Designing a small binder for a Mur ligase domain

How can a small protein hold the edge of a β-sheet? The edge offers backbone groups that need precisely placed hydrogen-bond partners, while the surfaces around it mix greasy side chains with charged ones. That is the problem at this site on a Mur ligase C-terminal domain-containing protein from a Burkholderiaceae bacterium. Every structure and binding change here is computed, with nothing measured in the lab.

Target: MAALGGVRYLVLGDMGEVGSQGPAFHHEIGKYAAQCGIEHFITIGSLTQESHKAYLSNRPTGDARHFDDMDSLNTELVQNLCKFDDRNLYILVKGSRFMRMERVAQALVKGVNSCS

Starting binder, 68 residues: QEEEEEYLEIKMVKFAISKLDEIMRSNKSDDSIVIIVVDEDGNIYFLFRSGTLWIIYPDGSIVRIRLQ

The binder's first strand pairs with target L89, I91 and V93, and its first helix lies across target F25, I29, Y90 and L92. Each mutant is compared with the parent sequence, meaning the best design so far. Replacements are always in the binder.

Problem: Does M24→F with V38→L give better predicted affinity than the parent sequence has?

Solution: No, far poorer, so the parent stays. Helix residue M24 rests against target G6, R8 and Y90, while strand residue V38 makes backbone hydrogen bonds with target V93. The mutant cannot be placed reliably. Extra bulk may be hard to accommodate, but either replacement could be responsible.

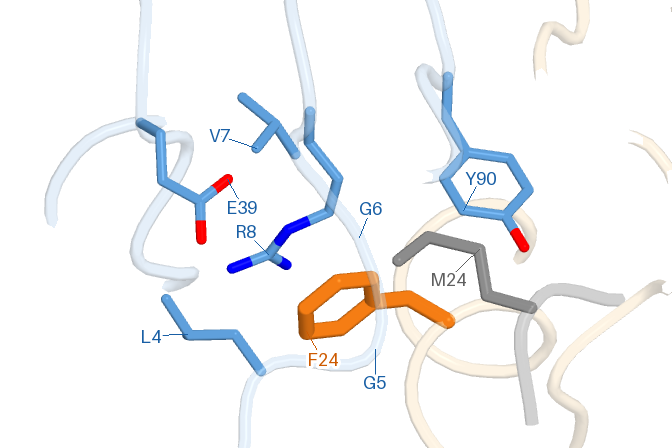
M24→F near target G6, R8 and Y90, with the old side chain gray, the new one orange and target residues blue. Each close-up shows one of several predicted models, with close polar atoms joined by dashes; the text counts only contacts that most of the models share.

Problem: Is M12→E with V34→I bad news for binding?

Solution: Yes, the prediction is much worse, and both are dropped. In the helix, E12 turns a nonpolar contact with target K94 into a salt bridge. In the strand, I34 keeps its pairing with target L89 and I91, though neighboring binder I33 loses target V112. These modest changes do not explain so large a loss.

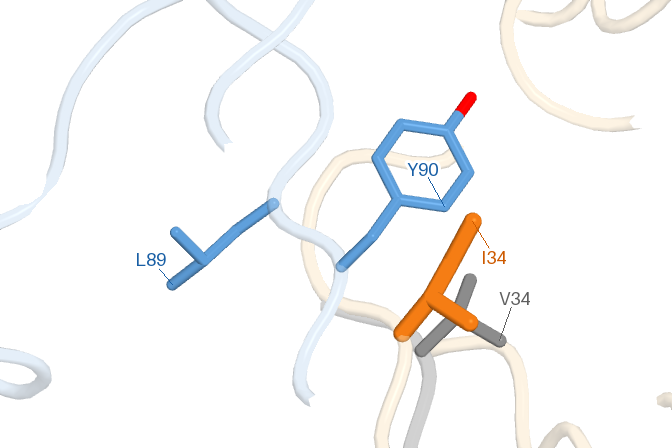
V34→I beside target L89 and Y90.

Problem: Is the S32→R, I35→P mutant worth synthesizing for tighter binding?

Solution: Yes, it is predicted to bind better and becomes the parent sequence. R32, just before the strand, keeps the backbone pairing with target L89 and also reaches target D85, hydrogen bonding to its backbone. A positive side chain plausibly suits this acidic loop. P35 retains target L108 but gives up A105 and V109, while binder I33 gains target L81. The credit cannot be divided between the replacements.

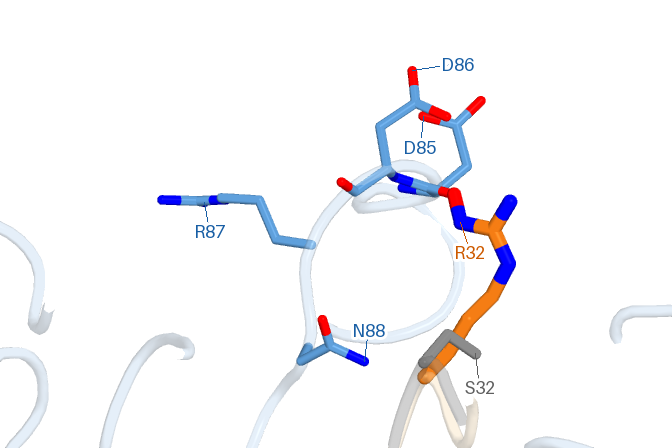
S32→R beside target D85, D86, R87 and N88.

Problem: What is the expected net effect of R32→Y with P35→V?

Solution: A large loss, leaving the parent in place. No dependable complex emerges. Tyrosine removes the positive charge beside target D85, and valine replaces the ring touching target L108. Either could matter.

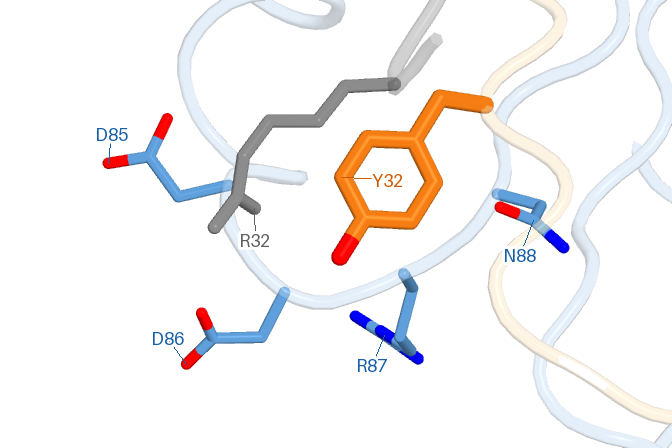
R32→Y near target D85, D86, R87 and N88.

Problem: Verdict on L20→M with V37→Y?

Solution: Beneficial in the model, and both are carried forward. Helix residue M20 touches target R8, Y90 and L92, as leucine did. On the strand, V37 only grazed target V93 and A105, whereas Y37 lies against both and reaches M101 and E102. Binder R32 also gains a hydrogen bond to the target L81 backbone. Filling space with the aromatic ring seems a likely contribution, though it is not tested alone.

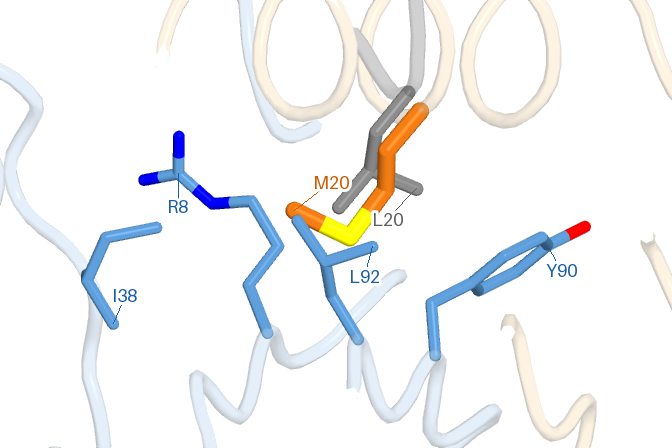
L20→M among target R8, I38, Y90 and L92.

Problem: Does E3→Q with I23→V improve predicted affinity?

Solution: No, it is about equal, and the parent stays. Near the start of the helix, Q3 loses the hydrogen bonds that E3 made to target S20 and Q21. V23 settles against target Y90, which isoleucine only brushed. The changes may cancel, or both may matter little.

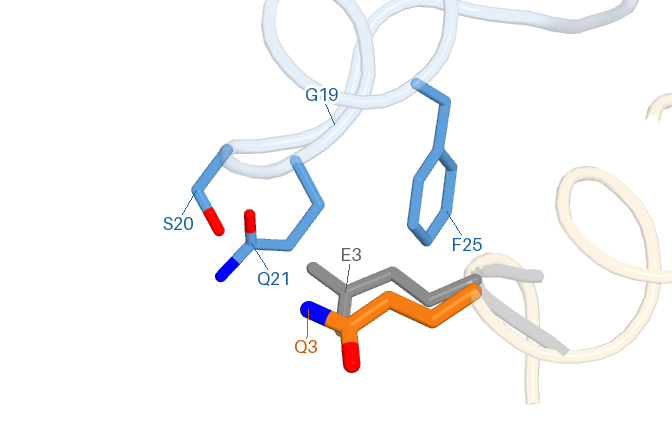
E3→Q near target G19, S20, Q21 and F25.

Problem: Is combining Q1→D, E3→D, I10→M and I33→V bad news for binding?

Solution: No, the prediction is good news, and this mutant becomes the parent sequence. Position 1 has no lasting contact either way. The shorter D3 keeps the bonds to target S20 and Q21, adding the S20 backbone and a contact with G19. Binder E6 gains hydrogen bonds to the same loop, whose backbone NH groups plausibly suit carboxylates. M10 adds target E28 to M15, F25 and I29, and V33 adds target I91 to L81, L89 and V112. No single replacement can claim the gain.

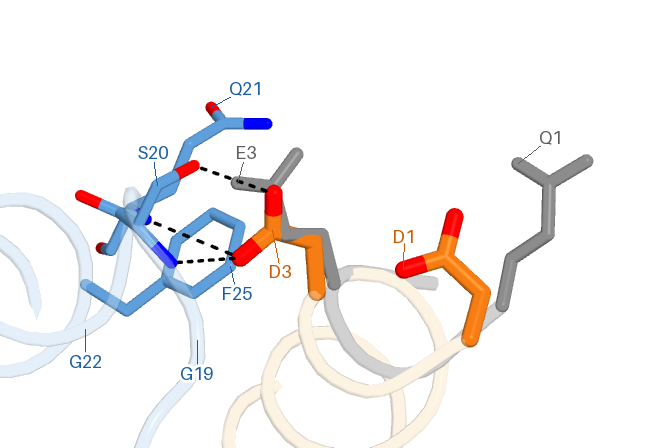
E3→D and Q1→D, with target G19, S20, Q21 and F25.

Problem: Is a mutant with M12→Y, D30→G, Y37→V and V38→L worth synthesizing?

Solution: No, it is expected to bind far worse and is set aside. Y12 loses target K94, V37 gives up target M101 and E102, and L38 loses the backbone pairing with target V93. Loop position 30 only skims target N88 before and after. The end of the strand appears to loosen, though the blame cannot be assigned.

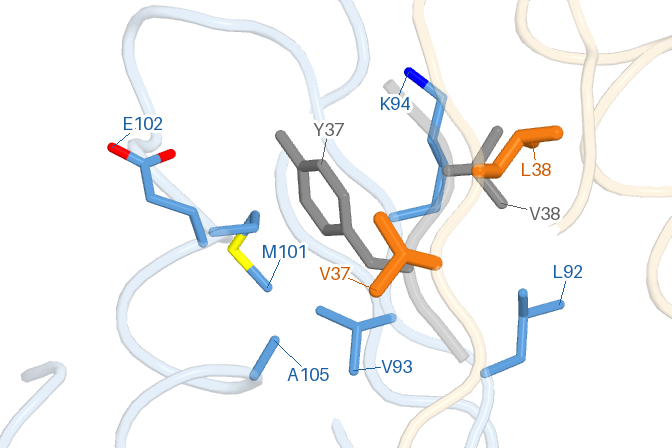
V38→L and Y37→V near target V93, K94, M101, E102 and A105.

Problem: What is the net effect of E2→P with Y7→F?

Solution: Essentially none is predicted, so the parent remains. At the helix tip, P2 keeps target V18 and adds G19. F7 lies against target F25 as tyrosine did, suggesting that the hydroxyl is dispensable.

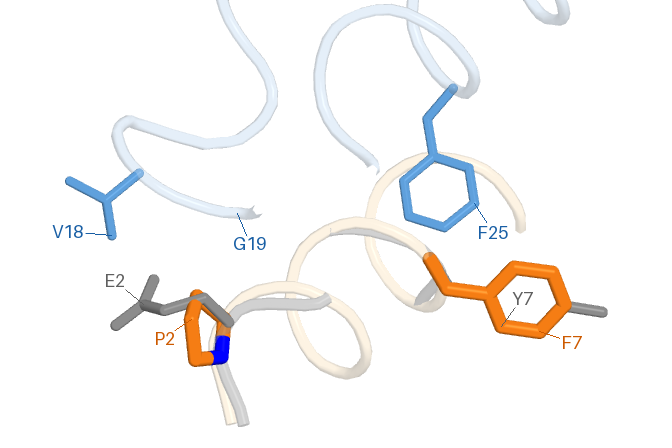
E2→P and Y7→F beside target V18, G19 and F25.

Problem: Verdict on E9→P, A16→V, M24→K and I36→F?

Solution: Strongly detrimental in the model, and none is kept. The mutant's position is too uncertain to read contacts from. Proline removes the E9 salt bridge with target K94 and could disrupt the helix. V16 and F36 add bulk where the parent touches target L92, and K24 would put a positive charge near target R8. Any of these could contribute.

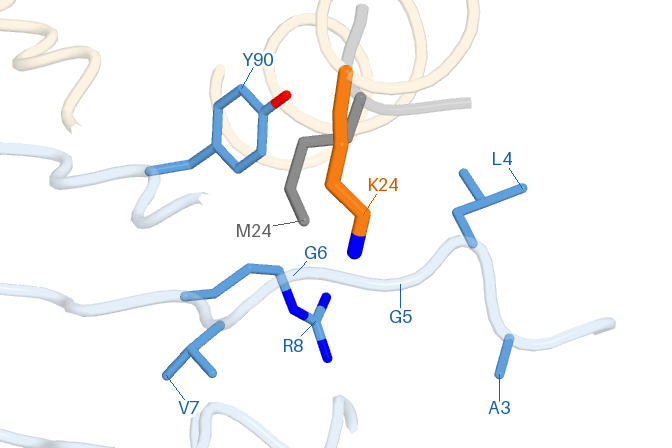
M24→K near target G6, R8 and Y90.

Problem: Does combining D3→L, V34→A, P35→K and L47→F give better predicted affinity?

Solution: No, far poorer, with no trustworthy arrangement, so the parent stays. Leucine cannot supply the side-chain hydrogen bonds of D3 to target S20 and Q21. Alanine offers less surface to target Y90, and lysine brings charge toward greasy target L108. L47, on the second strand, only grazed target A105 and V109. The cause is unresolved.

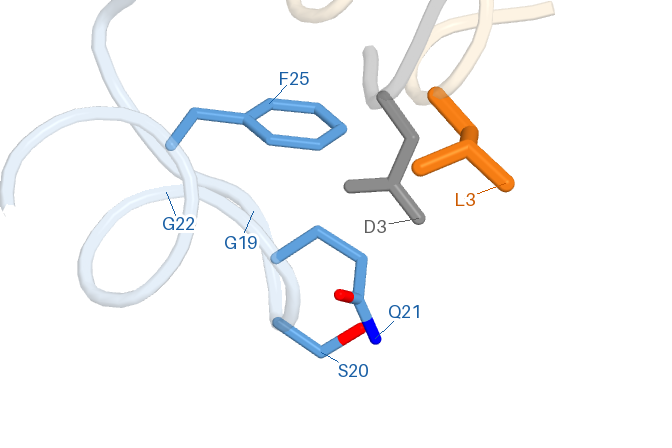
D3→L near target G19, S20, Q21 and F25.

Problem: Is E2→D with V13→I bad news for binding?

Solution: Yes, binding is predicted to be worse, and both are discarded. D2 loses target V18, and neighboring binder D3 loses its bonds to target S20. Mid-helix, I13 keeps target I29 and K94 but loses L10. A slight shift of the helix might explain this, outweighing new contacts such as binder L47 with target V109.

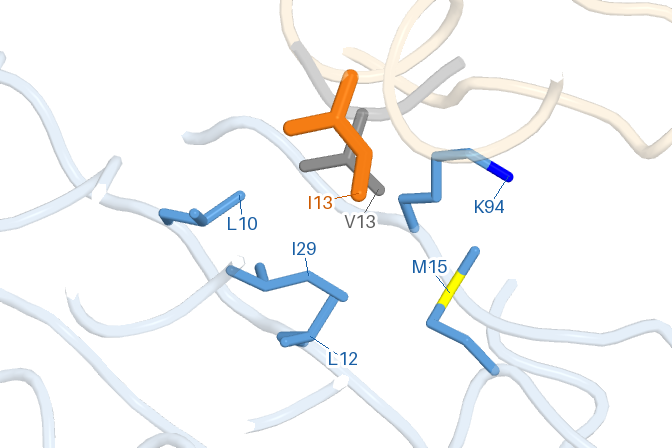
V13→I among target L10, M15, I29 and K94.

Problem: Is the V34→L, R49→M mutant worth synthesizing?

Solution: No, its computed binding is much worse, and the parent stands. Loop residue R49 had no persistent contact in the parent, and M49 now touches target V112. L34 also meets V112, but loses target Y90 and the backbone bonds to L89 and I91. The strand seems to slip out of its pairing.

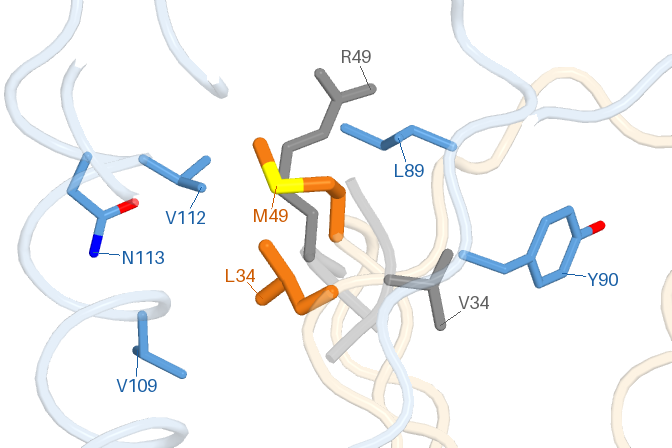
V34→L and R49→M near target L89, Y90, V109 and V112.

Problem: What is the net effect of D21→S with R32→E?

Solution: A large predicted loss, so neither is kept. In the helix, S21 reduces a salt bridge with target R8 to a hydrogen bond. E32 loses the arginine's bonds to the backbones of target L81 and F84, along with its pairing to L89. Repulsion from target D85 and D86 is plausible, but the lost salt bridge could matter too.

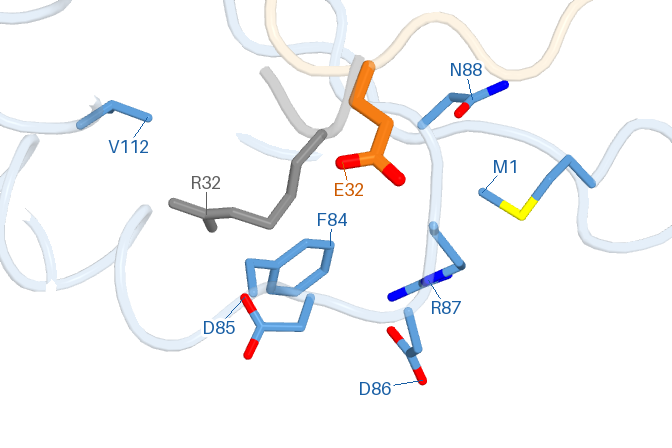
R32→E near target F84, D85, D86 and N88.

Problem: Verdict on A16→R with V33→F?

Solution: Very detrimental by prediction, and the parent stays. The model finds no convincing placement. A16 faces target L92, and V33 sits among target L81, L89, I91 and V112. A long charged chain or a rigid ring may overfill these nonpolar spaces.

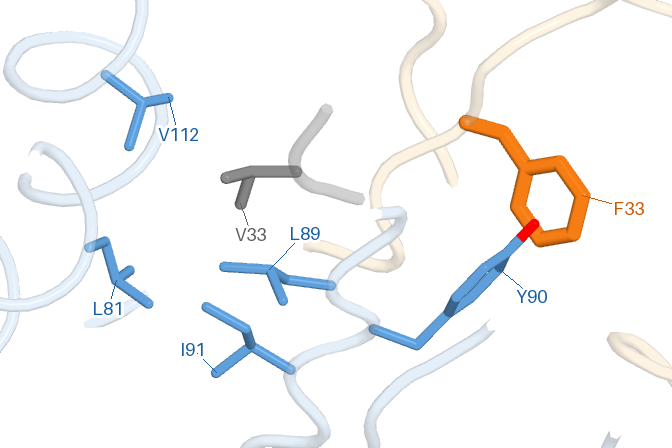
V33→F laid onto the earlier design's pose, among target L81, L89, I91 and V112.

Problem: Does Y7→L with V38→W give better predicted affinity?

Solution: No, far poorer, and both are dropped. L7 still touches target F25, but binder E2, E6 and M10 lose contacts with the target loop spanning M15 to V18. W38 keeps target K94 but loses the backbone pairing with V93, as leucine did earlier. That recurrence suggests larger side chains disturb this strand end, although position 38 is never changed alone.

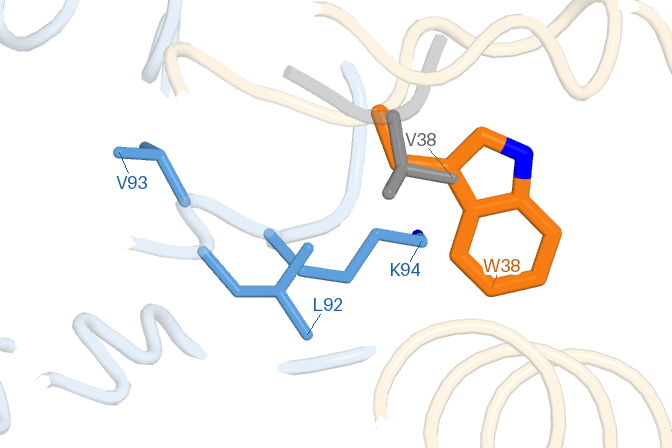
V38→W beside target L92, V93 and K94.

The best design carries Q1→D, E3→D, I10→M, L20→M, S32→R, I33→V, I35→P and V37→Y. It is predicted to bind far better than the start, with a confidently modelled interface.

Final binder: DEDEEEYLEMKMVKFAISKMDEIMRSNKSDDRVVPIYVDEDGNIYFLFRSGTLWIIYPDGSIVRIRLQ

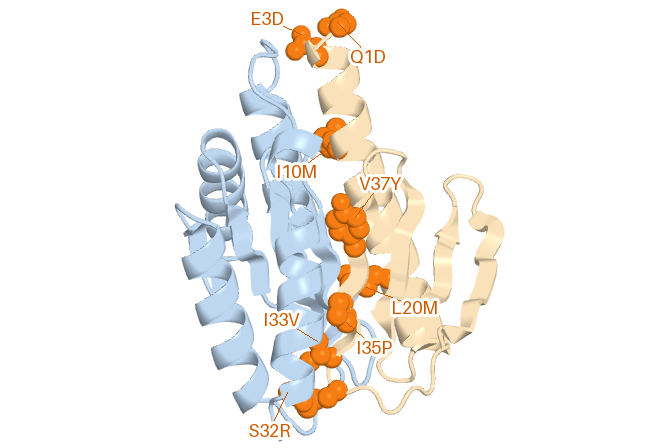
The final complex, with the target pale blue, the binder pale orange and side chains that differ from the start as orange spheres.

What does this target want? Since replacements always come in groups, the lessons for single positions are inferences. The predictions favor a strand paired with target L89, I91 and V93 through binder positions 32, 34, 36 and 38. They favor valine at 34 and 38, compact aliphatic residues at 33 and 36, proline at 35, tyrosine at 37 reaching target M101 and E102, and arginine at 32 beside the target's acidic loop.

Along the helix, they favor aspartate at 3 near target S20, an aromatic ring at 7 against target F25, small residues at 13 and 16, and flexible methionines at 10, 12, 20 and 24. Binder E9, K14, D21 and E40 supply opposite charges for target K94, E28, R8 and R97. The predictions argue against extra bulk at 16, 34 and 38, aromatic rings at 24 and 33, negative charge at 32, and any new contact bought at the cost of backbone pairing.